Biochemist: The target is an isochorismatase-like domain-containing protein from Gammaproteobacteria: MDVLLVVDMQQGPISNSDKYDAAGVVERINLLSQQVRNNGGKVIFIQHDGTAEEQLSAHSDGWQILKALRQSDQDSTVRKTTNDAFHNTQLSLMLSRIGASRLIFCGWATDFCVDTSIRAAISRDYQVCVAADCHTVSDREHLSAEQIITHHNWVWSQMLSSSGPPQVIPQAEIY

The starting design is a 74-residue minibinder: SAEEAKLDYLSDQFKQEVTFVGGVLPDEPPETLAEELKQEYLAFARPQVTDGEFEKLKVLVQKIADAYLAKVNQ

Predicted starting complex, target first:
Amino acid sequence: MDVLLVVDMQQGPISNSDKYDAAGVVERINLLSQQVRNNGGKVIFIQHDGTAEEQLSAHSDGWQILKALRQSDQDSTVRKTTNDAFHNTQLSLMLSRIGASRLIFCGWATDFCVDTSIRAAISRDYQVCVAADCHTVSDREHLSAEQIITHHNWVWSQMLSSSGPPQVIPQAEIY
Amino acid sequence: SAEEAKLDYLSDQFKQEVTFVGGVLPDEPPETLAEELKQEYLAFARPQVTDGEFEKLKVLVQKIADAYLAKVNQ
């Protein structure tokens, strides 16, 4: 079973408009989530509990899943407090109970929660697919967002895993 | 409070799990599934909480299991 993990696509961080191609990423995530549901998979939104300064206090307006993302009644949410979607969450037990085999990653931020959670999934022997054009980040002081995205897509495609290297491919090519 | 925020987070982990697994595994009796997931979750959460927090978490998790069963048995 395929499971799409939509990481930290929340109102506060994403509405700030400094994320690379946020509108395009949101549009492609909506296409991808529908493709996953249509192919018998499940969609799980990872929702970060952060600070008020981050606009991510639990139950605040900024903490809510981005309104532009299309959710289904059959989708689920898993909250987290670290960069790792598996750490101190029920994600691993939920995935085990449903016999999840391939995890598909998208969301924000390319170089933090997305990267950390991809690596955690690799260490847990999942087959990993990364939607190469469905993750985003802001510019860093020393790297552009585009450089960060390109570099991480390359790194993930080269990683050694028990299930072979992660597939790092555009949203339209996943199905 | 910090304790309330922690218990809100932890109890929500169980709520999301039982709702998700119960919606995907229709063949397992809901009472059996809820009890199994509750025991597994409490064991998972045990090292993350103090004794006092654990007693409060057990009450919250039981309320969530009961609410799930009430809804499924409608």

Where do they meet?

Structural biologist: Binder helix 1 lies along a target strand carrying Ser76, Thr77 and Arg79, and beside a target helix carrying Gln90, Met94, Arg97 and Ile98. Binder helix 2 meets that helix and the adjoining loop. Every structure and outcome here is predicted, and none rests on measured binding.

Biochemist: The first trial is E17T/T32E. Binder Glu17 hydrogen-bonds to target Gln90 and touches Met94, while binder Thr32 has no lasting contact. What happens?

Structural biologist: The pair outperforms the start in silico and becomes the running best. Thr17 rests against target Gln90 and Met94 without the hydrogen bond, and Glu32 stays off the interface. Neither substitution can be credited alone.

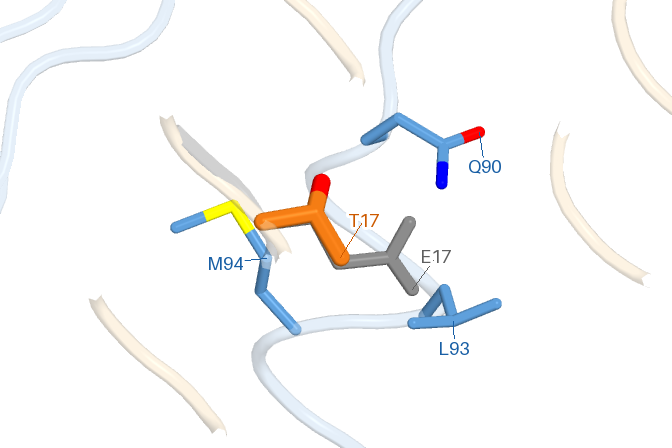
E17T, with the old side chain gray, the new one orange, and target Gln90, Leu93 and Met94 blue. Each close-up shows one of several predicted models, with close polar atoms joined by dashes; some don't hold up in repeat predictions, and the text doesn't count them.

Biochemist: In helix 1, Tyr9 lies against target Arg79, Lys80 and Thr81 and hydrogen-bonds to the backbones of Arg79 and Asn88. What about Y9F?

Structural biologist: It ties with the running best, so Tyr9 stays. Phenylalanine keeps the packing without those bonds, suggesting the hydroxyl adds little here.

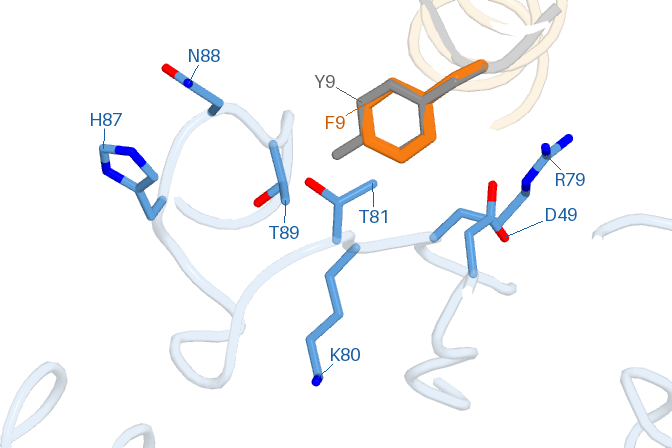
Y9F beside target Arg79, Lys80, Thr81 and Asn88.

Biochemist: L37D/F44Y changes helix 2, where Leu37 grazes target Leu93 and Arg97, and Phe44 covers target Asn88, Thr89 and Gln90. How does it fare?

Structural biologist: It underperforms the running best badly in silico and is dropped. No reliable bound arrangement emerges. A carboxylate near target Leu93 or a crowded hydroxyl could be responsible.

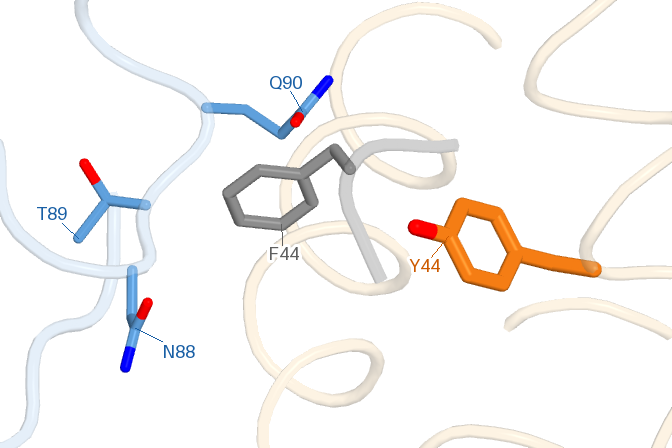
F44Y laid onto the earlier design's pose, near target Asn88, Thr89 and Gln90.

Biochemist: Glu40, also in helix 2, touches target Leu93 and forms a salt bridge with Arg97. What does E40D do?

Structural biologist: In silico it outperforms the running best, and it is carried forward. Asp40 keeps both contacts, while binder Gln13 switches its hydrogen bond from the backbone of target Arg79 to that of Asn88. The shorter acid may hold the salt bridge with less flexibility to lose.

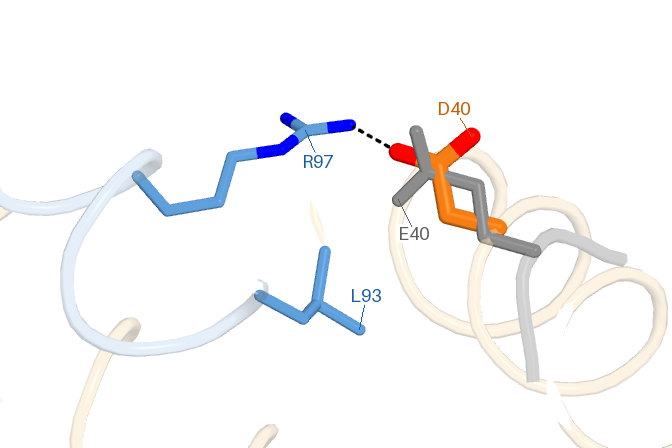
E40D with target Leu93 and Arg97.

Biochemist: V21A/D40R replaces that aspartate along with helix 1's Val21, which leans on target Arg97. The result?

Structural biologist: The variant underperforms by a wide margin in silico. Ala21 loses steady contact, and Arg40 puts a positive charge beside target Arg97. Lost packing and repulsion could both contribute.

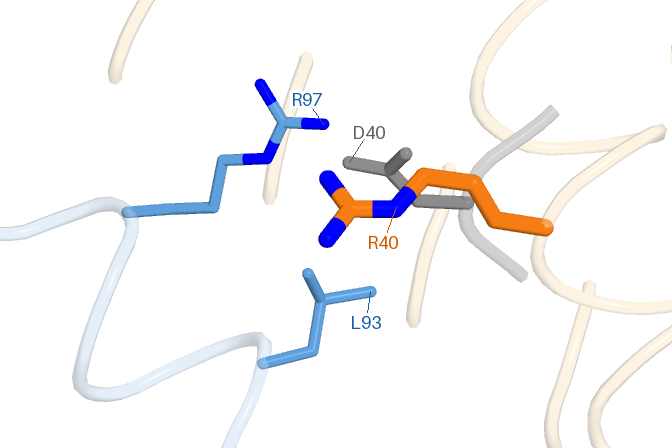
D40R with target Leu93 and Arg97.

Biochemist: Y9F returns, now alongside Asp40. Binder Tyr9 still has its packing and its bonds to target Arg79 and Asn88. And this time?

Structural biologist: It underperforms the running best in silico. Phe9 again keeps the packing and loses the bonds, but binder Thr17, Val24 and Leu37 also lose contacts. The effect seems to depend on the surrounding design.

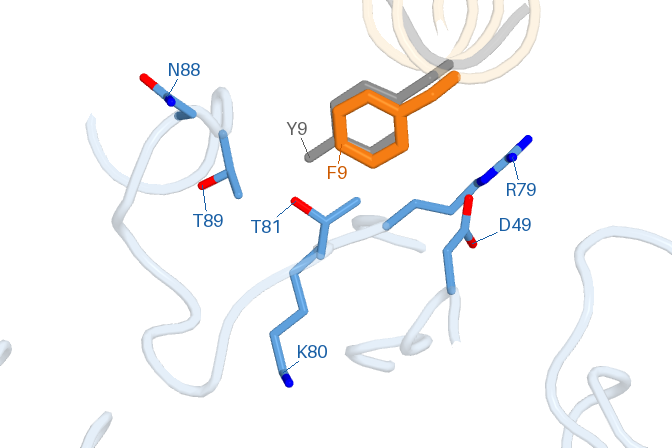
Y9F near target Arg79, Lys80, Thr81 and Asn88.

Biochemist: Binder Thr17 now sits against target Leu93 and Met94. What if T17E restores the glutamate?

Structural biologist: The prediction is essentially unchanged, and Thr17 stays. Glu17 still touches target Met94, so threonine looks dispensable in this background.

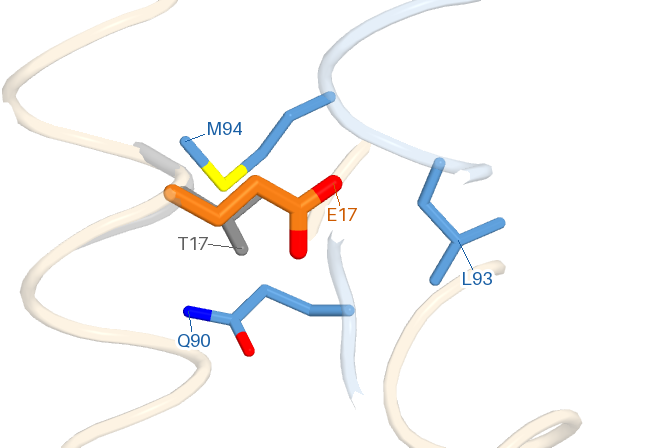
T17E among target Gln90, Leu93 and Met94.

Biochemist: Helix 1's Gln16 hydrogen-bonds to target Ser76 and rests on Thr77. How does Q16E compare?

Structural biologist: It heavily underperforms the running best in silico. Glu16 keeps both contacts and adds a bond to the backbone of target Thr77, so its contacts don't explain the loss. Partly burying a charge may be costly.

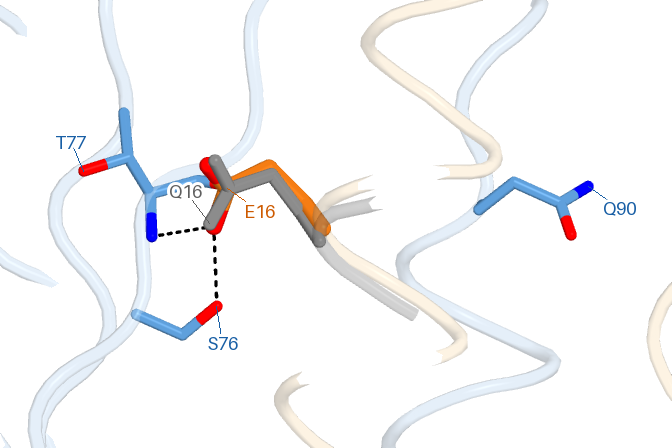
Q16E beside target Ser76, Thr77 and Gln90.

Biochemist: What about V21A alone, trimming the binder valine that meets target Arg97?

Structural biologist: That greatly underperforms in silico. Ala21 only brushes target Arg97, and binder Phe20 loses touch with target Ile44 and Ser76. Valine's bulk probably both covers the arginine and helps seat the neighbouring ring.

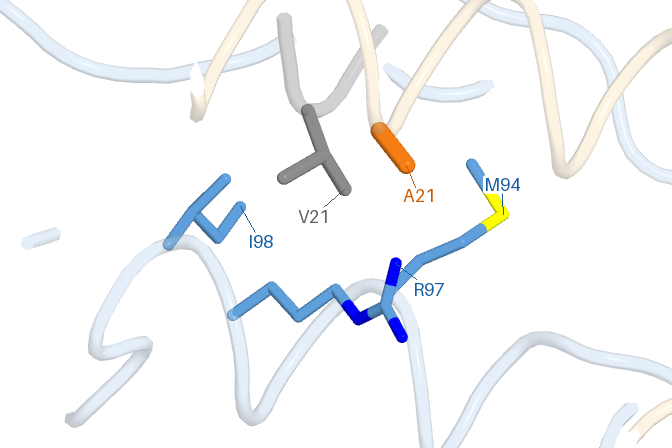
V21A near target Met94, Arg97 and Ile98.

Biochemist: Q16T replaces the binder glutamine that reaches target Ser76 and Thr77. What follows?

Structural biologist: In silico, it underperforms the running best. Thr16 touches target Met94 instead, apparently too short to bond with the strand.

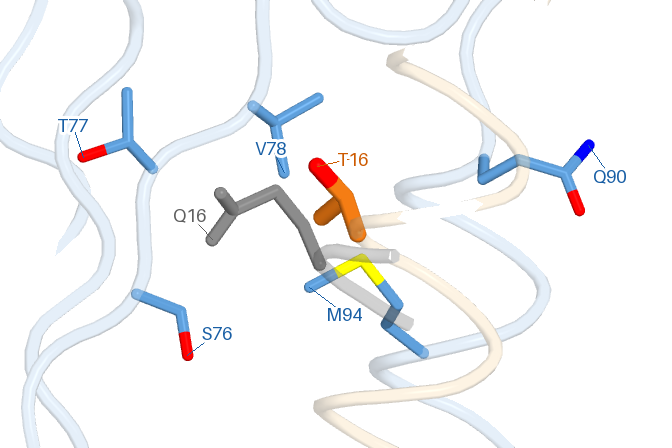
Q16T with target Ser76, Thr77 and Met94.

Biochemist: Helix 2's Glu36 forms another salt bridge with target Arg97. What does E36W do?

Structural biologist: It comes out level with the running best and isn't kept. Trp36 makes no persistent target contact, which suggests this bridge is expendable.

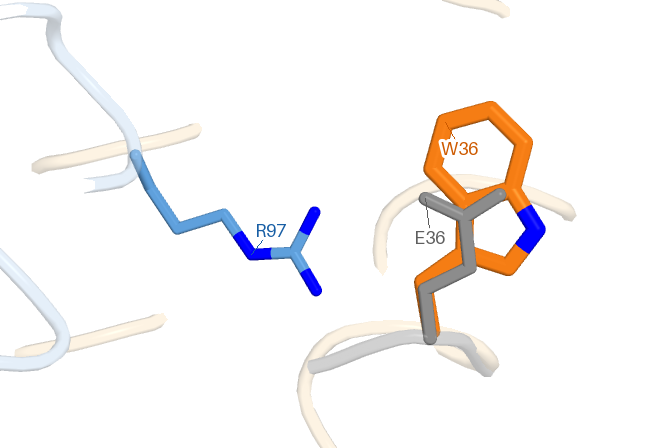
E36W with target Arg97.

Biochemist: Phe20, in helix 1, nestles among target Lys42, Ile44, Ser76, Met94 and Ile98. And F20R?

Structural biologist: It underperforms severely in silico, and the binder cannot be placed with confidence. Arginine probably suits this largely nonpolar pocket poorly, especially with target Lys42 nearby.

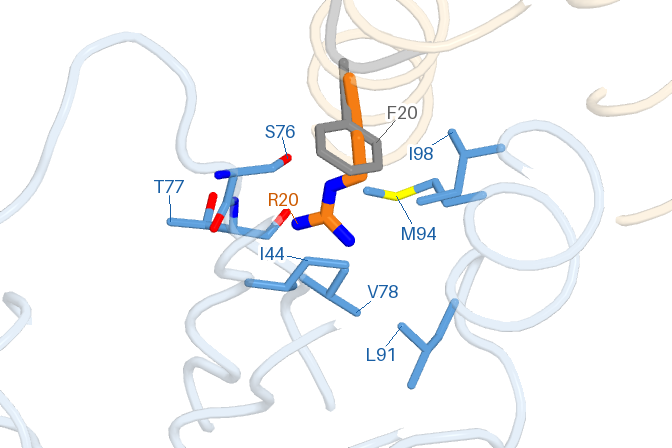
F20R laid onto the earlier design's pose, among target Ile44, Ser76, Met94 and Ile98.

Biochemist: E36D shortens binder Glu36, the partner of target Arg97. How does that go?

Structural biologist: By a large margin, it underperforms in silico. Asp36 keeps the bridge, while binder Leu37 leaves target Arg97 and binder Gln13 changes partners. Since tryptophan is tolerated, the bridge is no explanation; aspartate's low helix propensity might matter at this position.

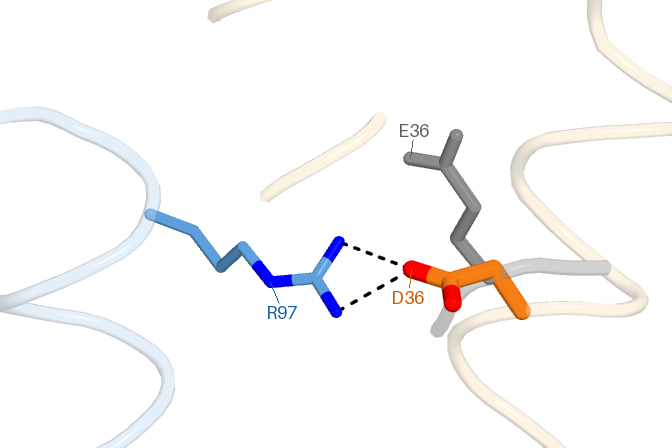
E36D with target Arg97.

Biochemist: Binder Leu37 rests on target Arg97 in the running best. What about L37V?

Structural biologist: The two designs are roughly even, so Leu37 remains. Val37 only skims target Arg97, implying that close packing here is optional.

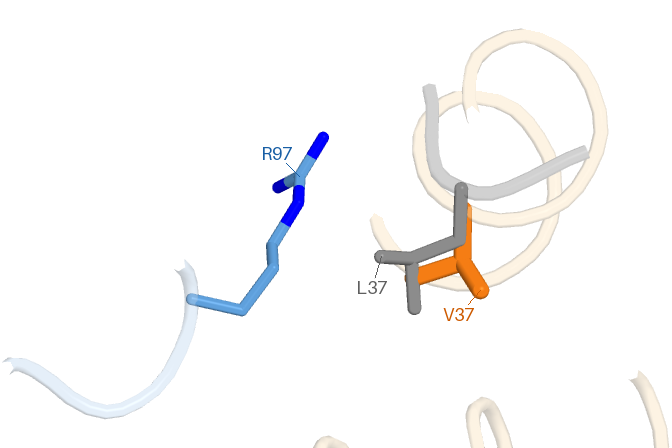
L37V with target Arg97.

Biochemist: Y9M removes the binder ring lying on target Arg79, Lys80 and Thr81, along with its hydroxyl. What is predicted?

Structural biologist: It about matches the running best and isn't adopted. Met9 touches the same residues without hydrogen bonds. Losing those bonds therefore seems insufficient to explain the second Y9F result.

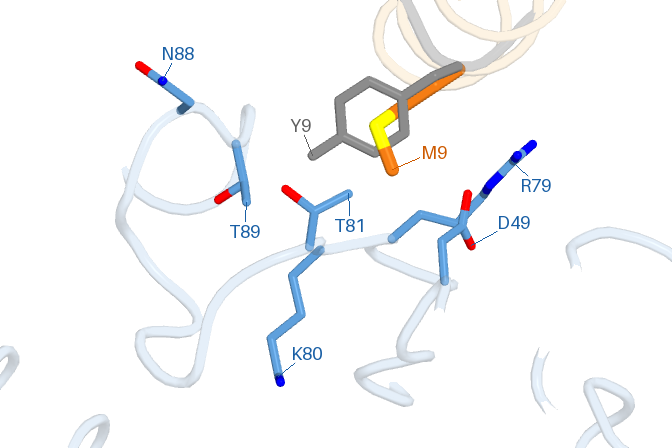
Y9M beside target Arg79, Lys80 and Thr81.

Biochemist: And D40L, at the binder aspartate that touches target Leu93 and pairs with Arg97?

Structural biologist: It underperforms the running best sharply in silico, leaving no dependable model of the complex. Leucine cannot form the salt bridge, so this position probably needs an acid.

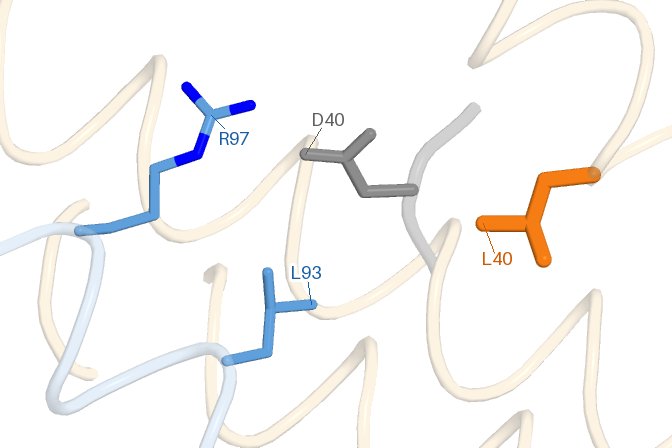
D40L laid onto the earlier design's pose, near target Leu93 and Arg97.

Biochemist: Which design is best overall?

Structural biologist: The one carrying E17T/T32E/E40D. It far outperforms the start in silico, with a confidently predicted interface: SAEEAKLDYLSDQFKQTVTFVGGVLPDEPPEELAEELKQDYLAFARPQVTDGEFEKLKVLVQKIADAYLAKVNQ

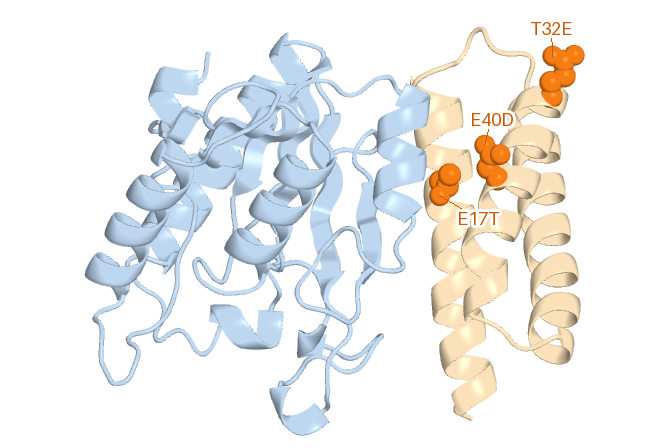
The final complex, with the target pale blue, the binder pale orange and the side chains changed by E17T/T32E/E40D as orange spheres.

Biochemist: So what does this target want from a binder?

Structural biologist: The predictions favor a nonpolar centre on helix 1, with Phe20 in the pocket around target Ile44, Met94 and Ile98, and Val21 against target Arg97. They also favor a long, neutral, polar Gln16 reaching target Ser76, and an acid at binder position 40, preferably aspartate, facing target Arg97.

There is more freedom elsewhere in the binder: position 9 accepts tyrosine or methionine, 17 threonine or glutamate, 36 glutamate or tryptophan, and 37 leucine or valine.

The predictions argue against arginine at 20, alanine at 21, glutamate or threonine at 16, leucine at 40, aspartate at 36 and, alongside Asp40, phenylalanine at 9. D40R, L37D and F44Y are suspect too, though each appears only in a pair.